Engineer: Which surface of the target does this minibinder cover?

Analyst: The target is the DPUP domain of replicase polyprotein 1ab from bat coronavirus HKU4. The surface spans its first helix, the strand and loops that follow, and a neighbouring patch of aromatic and aliphatic side chains.

Engineer: The target sequence is: TPETAFINNVTSNGGYHSWHLVSGDLIVKDVCYKKLLHWSGQTICYADNKFYVVKNDVALPFSDLEACRAYLTS

The 77-residue starting binder is: SEVTRRVPFTYLGREYDARIRARRVPSEDPNEELFRVVLDFRERGGRRRHEVALTVPRDQGLAGLAREVERVLAAQQ

The two are predicted to dock like this:
């Protein structure tokens, strides 16, 4: 159902990793991001209506969290 | 119909038991899937229960829930 698909998307798609809420600020190249969660061992952040995957001191921008998840599972 | 699932999570090193409930709701945009989502959670072993509710498009559920949970739990600091 649409509800089941939604919940699968929010929780654990295929059981790879559960999400973990985190808090605090993360500074990358003098830009402050608000941490949201860890997924697959990576920190996902939010700033200026965008989501960012932070790895190796780089913040990669995405338009939504599903795009972040797709990147991390590719 | 409404679907319910357990969605445990961790916040600031503390573990929470949680249940998510979701149902699709009408949207002004017929091409948009919109959901009413309720997350009911409490710290494992604790007694204080929290509930957050929001209406979000299909692809904003995790981000919306994460922000609402952080808002509620941070307000207790």
């Amino acid at each position: 159902t649409p509800e089941t698909a939604f919940i699968n998307n929010v929780t654990s798609n295929g059981g790879y990793h559960s999400w973990h809420l985190v808090s605090g600020d993360l500074i990358v190249k003098d830009v402050c991001y608000k941490k949201l969660l860890h997924w697959s061992g990576q920190t996902i952040c939010y700033a200026d209506n965008k989501f960012y995957v932070v790895k190796n001191d780089v913040a990669l921008p995405f338009s939504d969290l599903e795009a972040c998840r797709a990147y991390l599972t590719s | 119909s409404e679907v319910t699932r357990r969605v445990p999570f961790t916040y600031l090193g503390r573990e929470y038991d949680a249940r998510i409930r979701a149902r699709r709701v009408p949207s002004e945009d017929p091409n948009e899937e919109l959901f009413r989502v309720v997350l009911d959670f409490r710290e494992r072993g604790g007694r204080r229960r929290h509930e957050v509710a929001l209406t979000v498009p299909r692809d904003q559920g995790l981000a919306g829930l994460a922000r609402e949970v952080e808002r509620v739990l941070a307000a207790q600091q």

What do we know about this pair?

Analyst: Every structure and binding change here is computed by a predictive model, not measured. The starting design has no reliably predicted position on the target.

Engineer: What happens to affinity when binder arginine 58, in a loop, goes to tyrosine?

Analyst: Arg58 has no contacts that can be assigned. Predicted affinity holds about steady. The Tyr58 variant cannot be placed reliably either, so the starting design remains the running best.

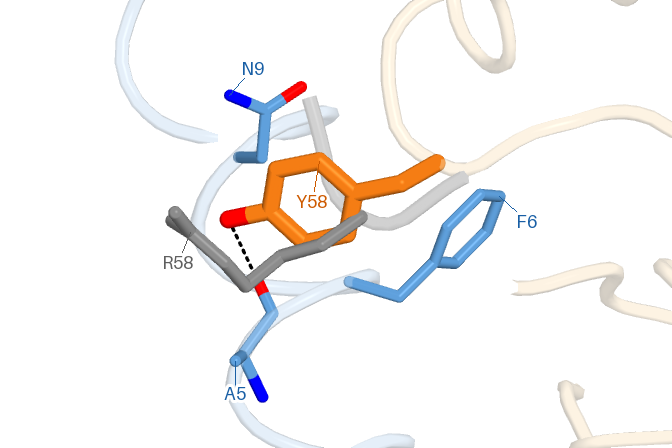
Arginine 58 to tyrosine, with the old side chain gray, the new one orange, and target Ala5, Phe6 and Asn9 blue. The close-ups each come from a single predicted structure, whose polar contacts are dashed; the text counts only contacts that most of the models share.

Engineer: Take arginine 24 to asparagine, in the binder's third strand, with alanine 63 to leucine, in its helix. Does that variant gain or lose affinity?

Analyst: Neither original residue has a dependable partner. The variant loses predicted affinity and is dropped. Its placement is still uncertain, so contacts cannot explain the loss, and neither substitution can be singled out.

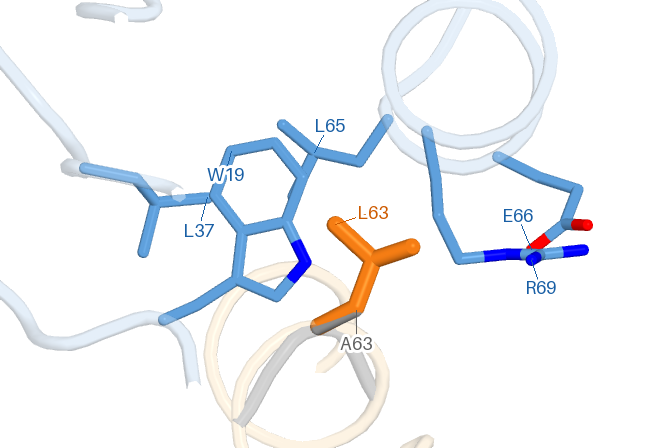
Alanine 63 to leucine, with the old binder overlaid on the new pose, near target Trp19, Leu37 and Leu65.

Engineer: Is leucine 12 to aspartate, in a binder loop, together with valine 69 to isoleucine, in the helix, a gain or a loss?

Analyst: Again, the old residues have no assignable contacts. Seemingly a large gain in predicted binding, and this becomes the running best. The binder now settles into a defined position. Its Asp12 makes a backbone hydrogen bond with target Leu21, rests against Val22 and Ser23, and hydrogen bonds to Ser23, including its backbone. Binder Ile69 lies against target Leu21. Aspartate is a good acceptor for serine hydroxyls and backbone amides, while isoleucine adds nonpolar surface. Either or both could be responsible.

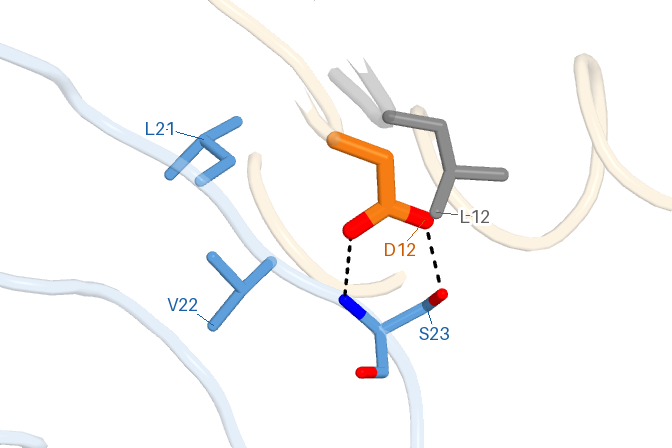
Leucine 12 to aspartate, beside target Leu21, Val22 and Ser23.

Engineer: How does binding shift, if at all, with isoleucine 69 to phenylalanine?

Analyst: Ile69 reaches from the binder's helix to target Leu21. Modelled binding shifts sharply downward, so isoleucine stays. The binder no longer has a dependable placement, perhaps because a rigid ring is too bulky for that space.

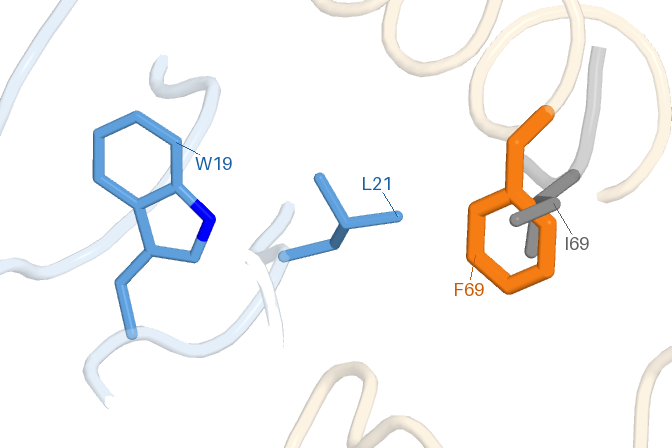
Isoleucine 69 to phenylalanine, with target Trp19 and Leu21.

Engineer: Is binding enhanced by glycine 61 to glutamate, also in the binder's helix?

Analyst: Gly61 only grazes target Phe6 and Val10. No, predicted binding is greatly diminished, and glycine stays. No convincing arrangement of the complex remains. A long, charged side chain probably fits poorly beside those nonpolar residues.

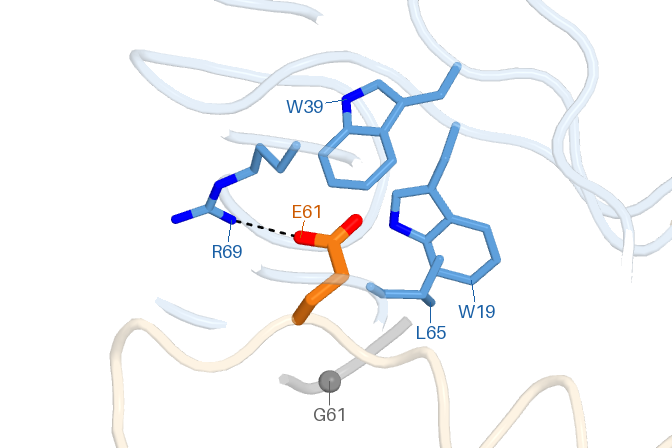
Glycine 61 to glutamate, with the old binder overlaid on the new pose, near target Trp19, Trp39, Leu65 and Arg69.

Engineer: What does proline 8 to aspartate, in a binder loop, do to affinity?

Analyst: Pro8 brushes target Ser18 and Trp19. Predicted affinity falls slightly, so proline is kept. Asp8 makes backbone hydrogen bonds with target His17 and Trp19, and binder Arg5 and Val7 meet His17. However, binder Tyr11 loses target Leu21, and Asp12 loses its backbone bond to Leu21 and its contact with Val22. Tightening one end of this segment appears to loosen the other.

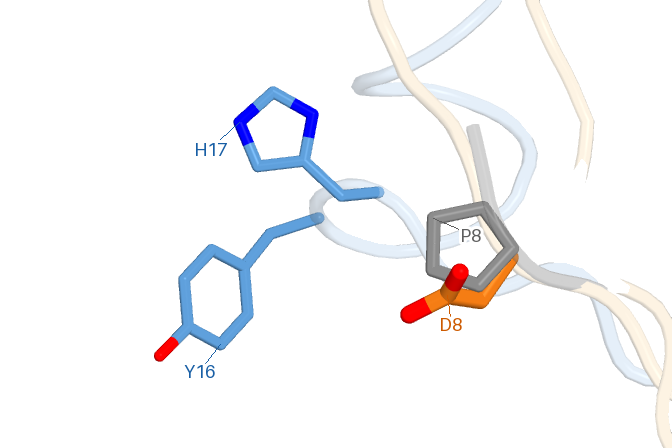
Proline 8 to aspartate, with target Tyr16 and His17.

Engineer: Does tyrosine 11 to leucine, in the binder's second strand, gain or lose affinity against the running best?

Analyst: Tyr11 sits against target Leu21 and Ser23. The variant gains a little predicted affinity and becomes the running best. Leu11 contacts Leu21 and Val22, an aliphatic pair that plausibly suits leucine better than a large ring with a hydroxyl. Elsewhere, binder Asp59 meets target Asp64 and binder Glu70 meets target Ser23, while binder Ala66 leaves target Leu36.

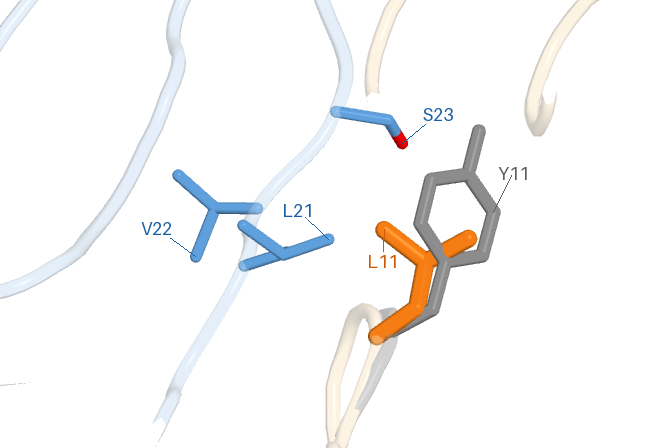
Tyrosine 11 to leucine, beside target Leu21, Val22 and Ser23.

Engineer: Would you call proline 8 to threonine with glutamate 33 to glutamine, both in binder loops, a gain or a loss?

Analyst: Pro8 just reaches target Trp19, and Glu33 skims target Pro2. Seemingly a wash in the predictions, so neither is carried forward. Thr8 forms backbone bonds with target His17 and Trp19, while Gln33 has no consistent partner. Binder Arg5 and Val7 again pick up His17, but Thr10, Leu11 and Asp12 each lose an interaction, with target His20, Val22 and Leu21 respectively. This resembles the aspartate trade: replacing proline frees a backbone amide to bond, apparently at a cost farther along.

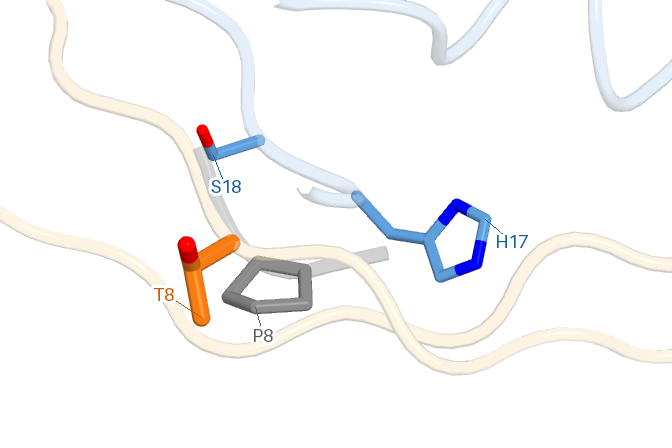
Proline 8 to threonine, with target His17 and Ser18.

Engineer: Does binding shift with phenylalanine 9 to isoleucine, in the binder's second strand?

Analyst: Phe9 lies against target Trp19 and Leu21. Computed binding hardly shifts, and phenylalanine stays. Ile9 keeps both partners, suggesting that either hydrophobic shape serves. Other changes may cancel: binder Arg5 gains target Thr11 as Val7 loses it, for example, and binder Thr10 loses its hydrogen bond to target His20.

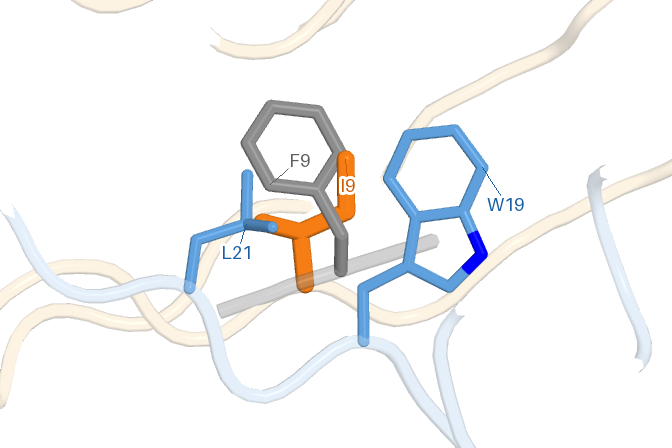
Phenylalanine 9 to isoleucine, beside target Trp19 and Leu21.

Engineer: Does valine 7 to isoleucine, in a binder loop, enhance binding?

Analyst: Val7 touches target Thr11 and Trp19. Yes, predicted binding is slightly enhanced, making this the running best. Ile7 retains both contacts and adds target Ser18. Its extra carbon probably fills a little more space between the target's helix and strand.

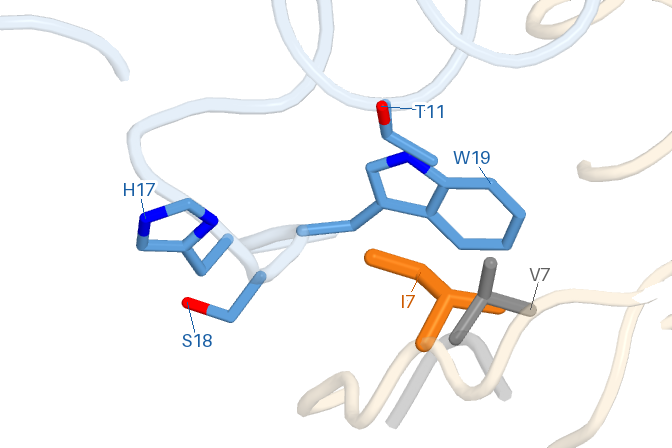
Valine 7 to isoleucine, with target Thr11, His17, Ser18 and Trp19.

Engineer: What happens to affinity with valine 3 to tyrosine, in the binder's first strand?

Analyst: Val3 rests on Glu3, Thr4 and Ile7 of the target's helix. Expected affinity holds steady, and valine stays. Tyr3 keeps the latter two contacts. Binder Arg5, Pro8 and Arg67 gain target Thr11, Ser18 and Tyr46 respectively, while binder Ile7 loses Ser18. The ring seems to fit without adding much.

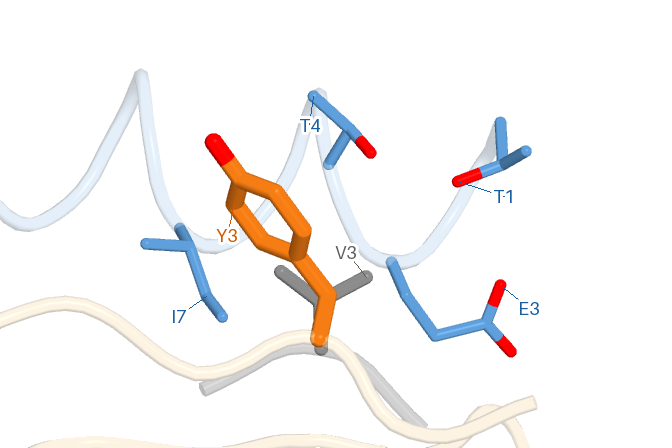
Valine 3 to tyrosine, with target Thr1, Glu3, Thr4 and Ile7.

Engineer: And valine 3 to alanine: does it gain or lose affinity?

Analyst: Val3 starts with the same three helix contacts. Neither; predicted affinity is conserved, and the running best stands. Ala3 still touches target Glu3 and Ile7, while binder Ser1 and Arg5 gain hydrogen bonds to target Glu3 and Thr11 respectively. With both smaller and larger residues tolerated, size appears to matter little here.

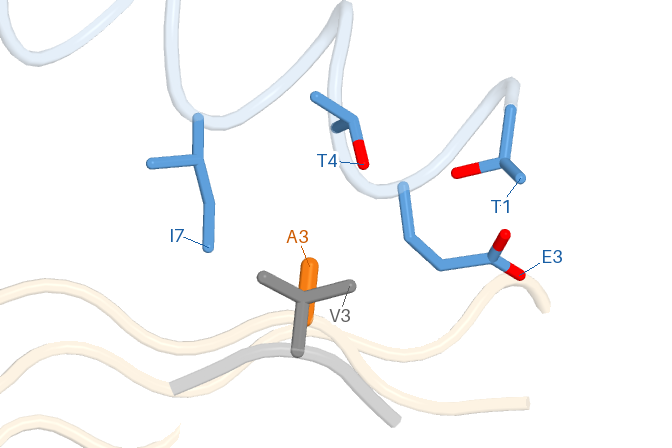
Valine 3 to alanine, with target Thr1, Glu3, Thr4 and Ile7.

Engineer: Is isoleucine 7 to valine with glutamine 60 to aspartate, both in binder loops, a gain or a loss?

Analyst: Binder Ile7 contacts target Thr11, Ser18 and Trp19. Gln60 hydrogen bonds to target Tyr46 and lies against it and Phe51. Seemingly a loss in predicted binding, so both are discarded. Val7 gives up Ser18, and Asp60 keeps the hydrogen bond but not the aromatic packing. Binder Pro8 also loses a backbone bond that it makes with target Trp19 in the running best. Valine alone differs only slightly from isoleucine, so the shorter, charged aspartate may add to the loss, though no variant isolates it.

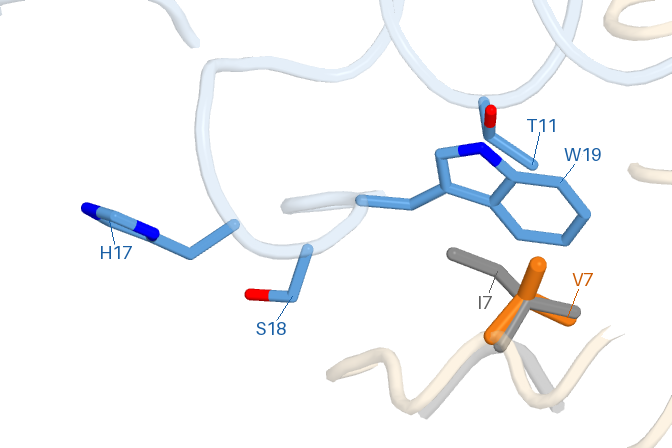
Isoleucine 7 to valine, with target Thr11, His17, Ser18 and Trp19.

Engineer: Which way, if any, does binding shift with proline 57 to leucine, in the binder's fifth strand?

Analyst: Pro57 makes only glancing contact with target Phe6. Modelled binding doesn't appreciably shift, and proline stays. Leu57 is just as peripheral. Binder Phe35 and Leu62 gain target Glu3 and Leu21 respectively, possibly offsetting contacts that binder Ile7 and Pro8 lose around target Trp19.

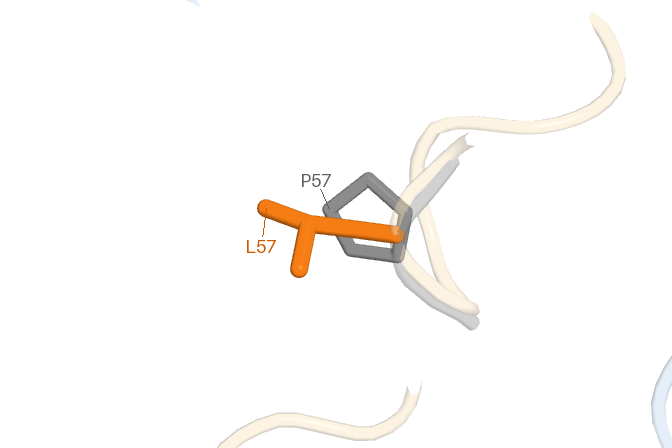
Proline 57 to leucine, with no target residue near enough to draw.

Engineer: Is binding enhanced by leucine 62 to tryptophan, in the binder's helix?

Analyst: Leu62 nestles against target Trp19 and Leu65. No, predicted binding is severely diminished, and leucine stays. The variant has no trustworthy placement. The large indole probably overfills the space, so hydrophobicity alone seems insufficient.

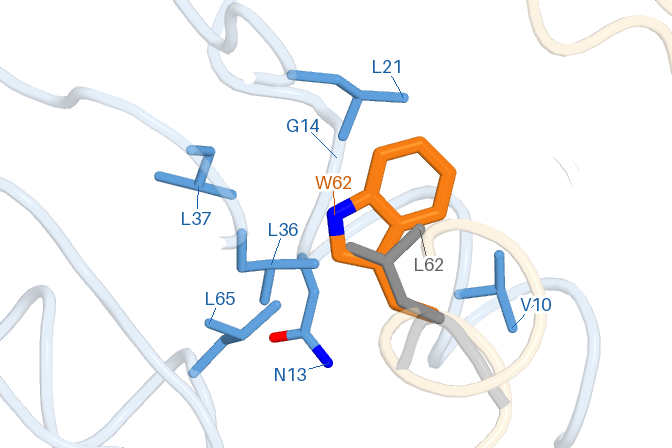
Leucine 62 to tryptophan, with target residues including Val10, Leu21, Leu36 and Leu65.

Engineer: Which design is best overall?

Analyst: The one carrying valine 7 to isoleucine, tyrosine 11 to leucine, leucine 12 to aspartate and valine 69 to isoleucine. Its predicted binding is far better than the start's, with moderate confidence in the interface. Its sequence is: SEVTRRIPFTLDGREYDARIRARRVPSEDPNEELFRVVLDFRERGGRRRHEVALTVPRDQGLAGLAREIERVLAAQQ

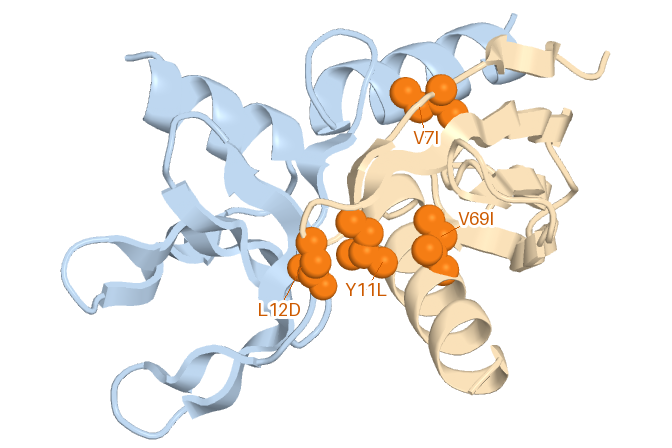
The final complex, with the target pale blue, the binder pale orange, and side chains that differ from the start as orange spheres.

Engineer: What does this target want from a binder?

Analyst: The predictions favor a binder segment, positions 7 to 12, that pairs backbone to backbone with target Trp19 and Leu21 and covers them with hydrophobic side chains. Isoleucine is slightly preferred at 7 and leucine at 11, while phenylalanine or isoleucine serves at 9. Binder Thr10 and Asp12 supply hydrogen bonds to target His20 and Ser23, and the largest predicted gain comes from Asp12 and Ile69 together.

Around that segment, binder Ala22, Phe35, Val37 and Val56 cover target Phe6, though no variant tests them. Binder Gln60 lies on target Tyr46 and Phe51, and binder Leu62 on target Trp19 and Leu65. Binder positions 3 and 57 tolerate the substitutions tried, and replacing Pro8 trades contacts without benefit. Above all, the predictions favor compact side chains where the binder's helix faces the target: keep glycine at 61, leucine at 62 and isoleucine at 69, and avoid glutamate, tryptophan and phenylalanine at those respective positions.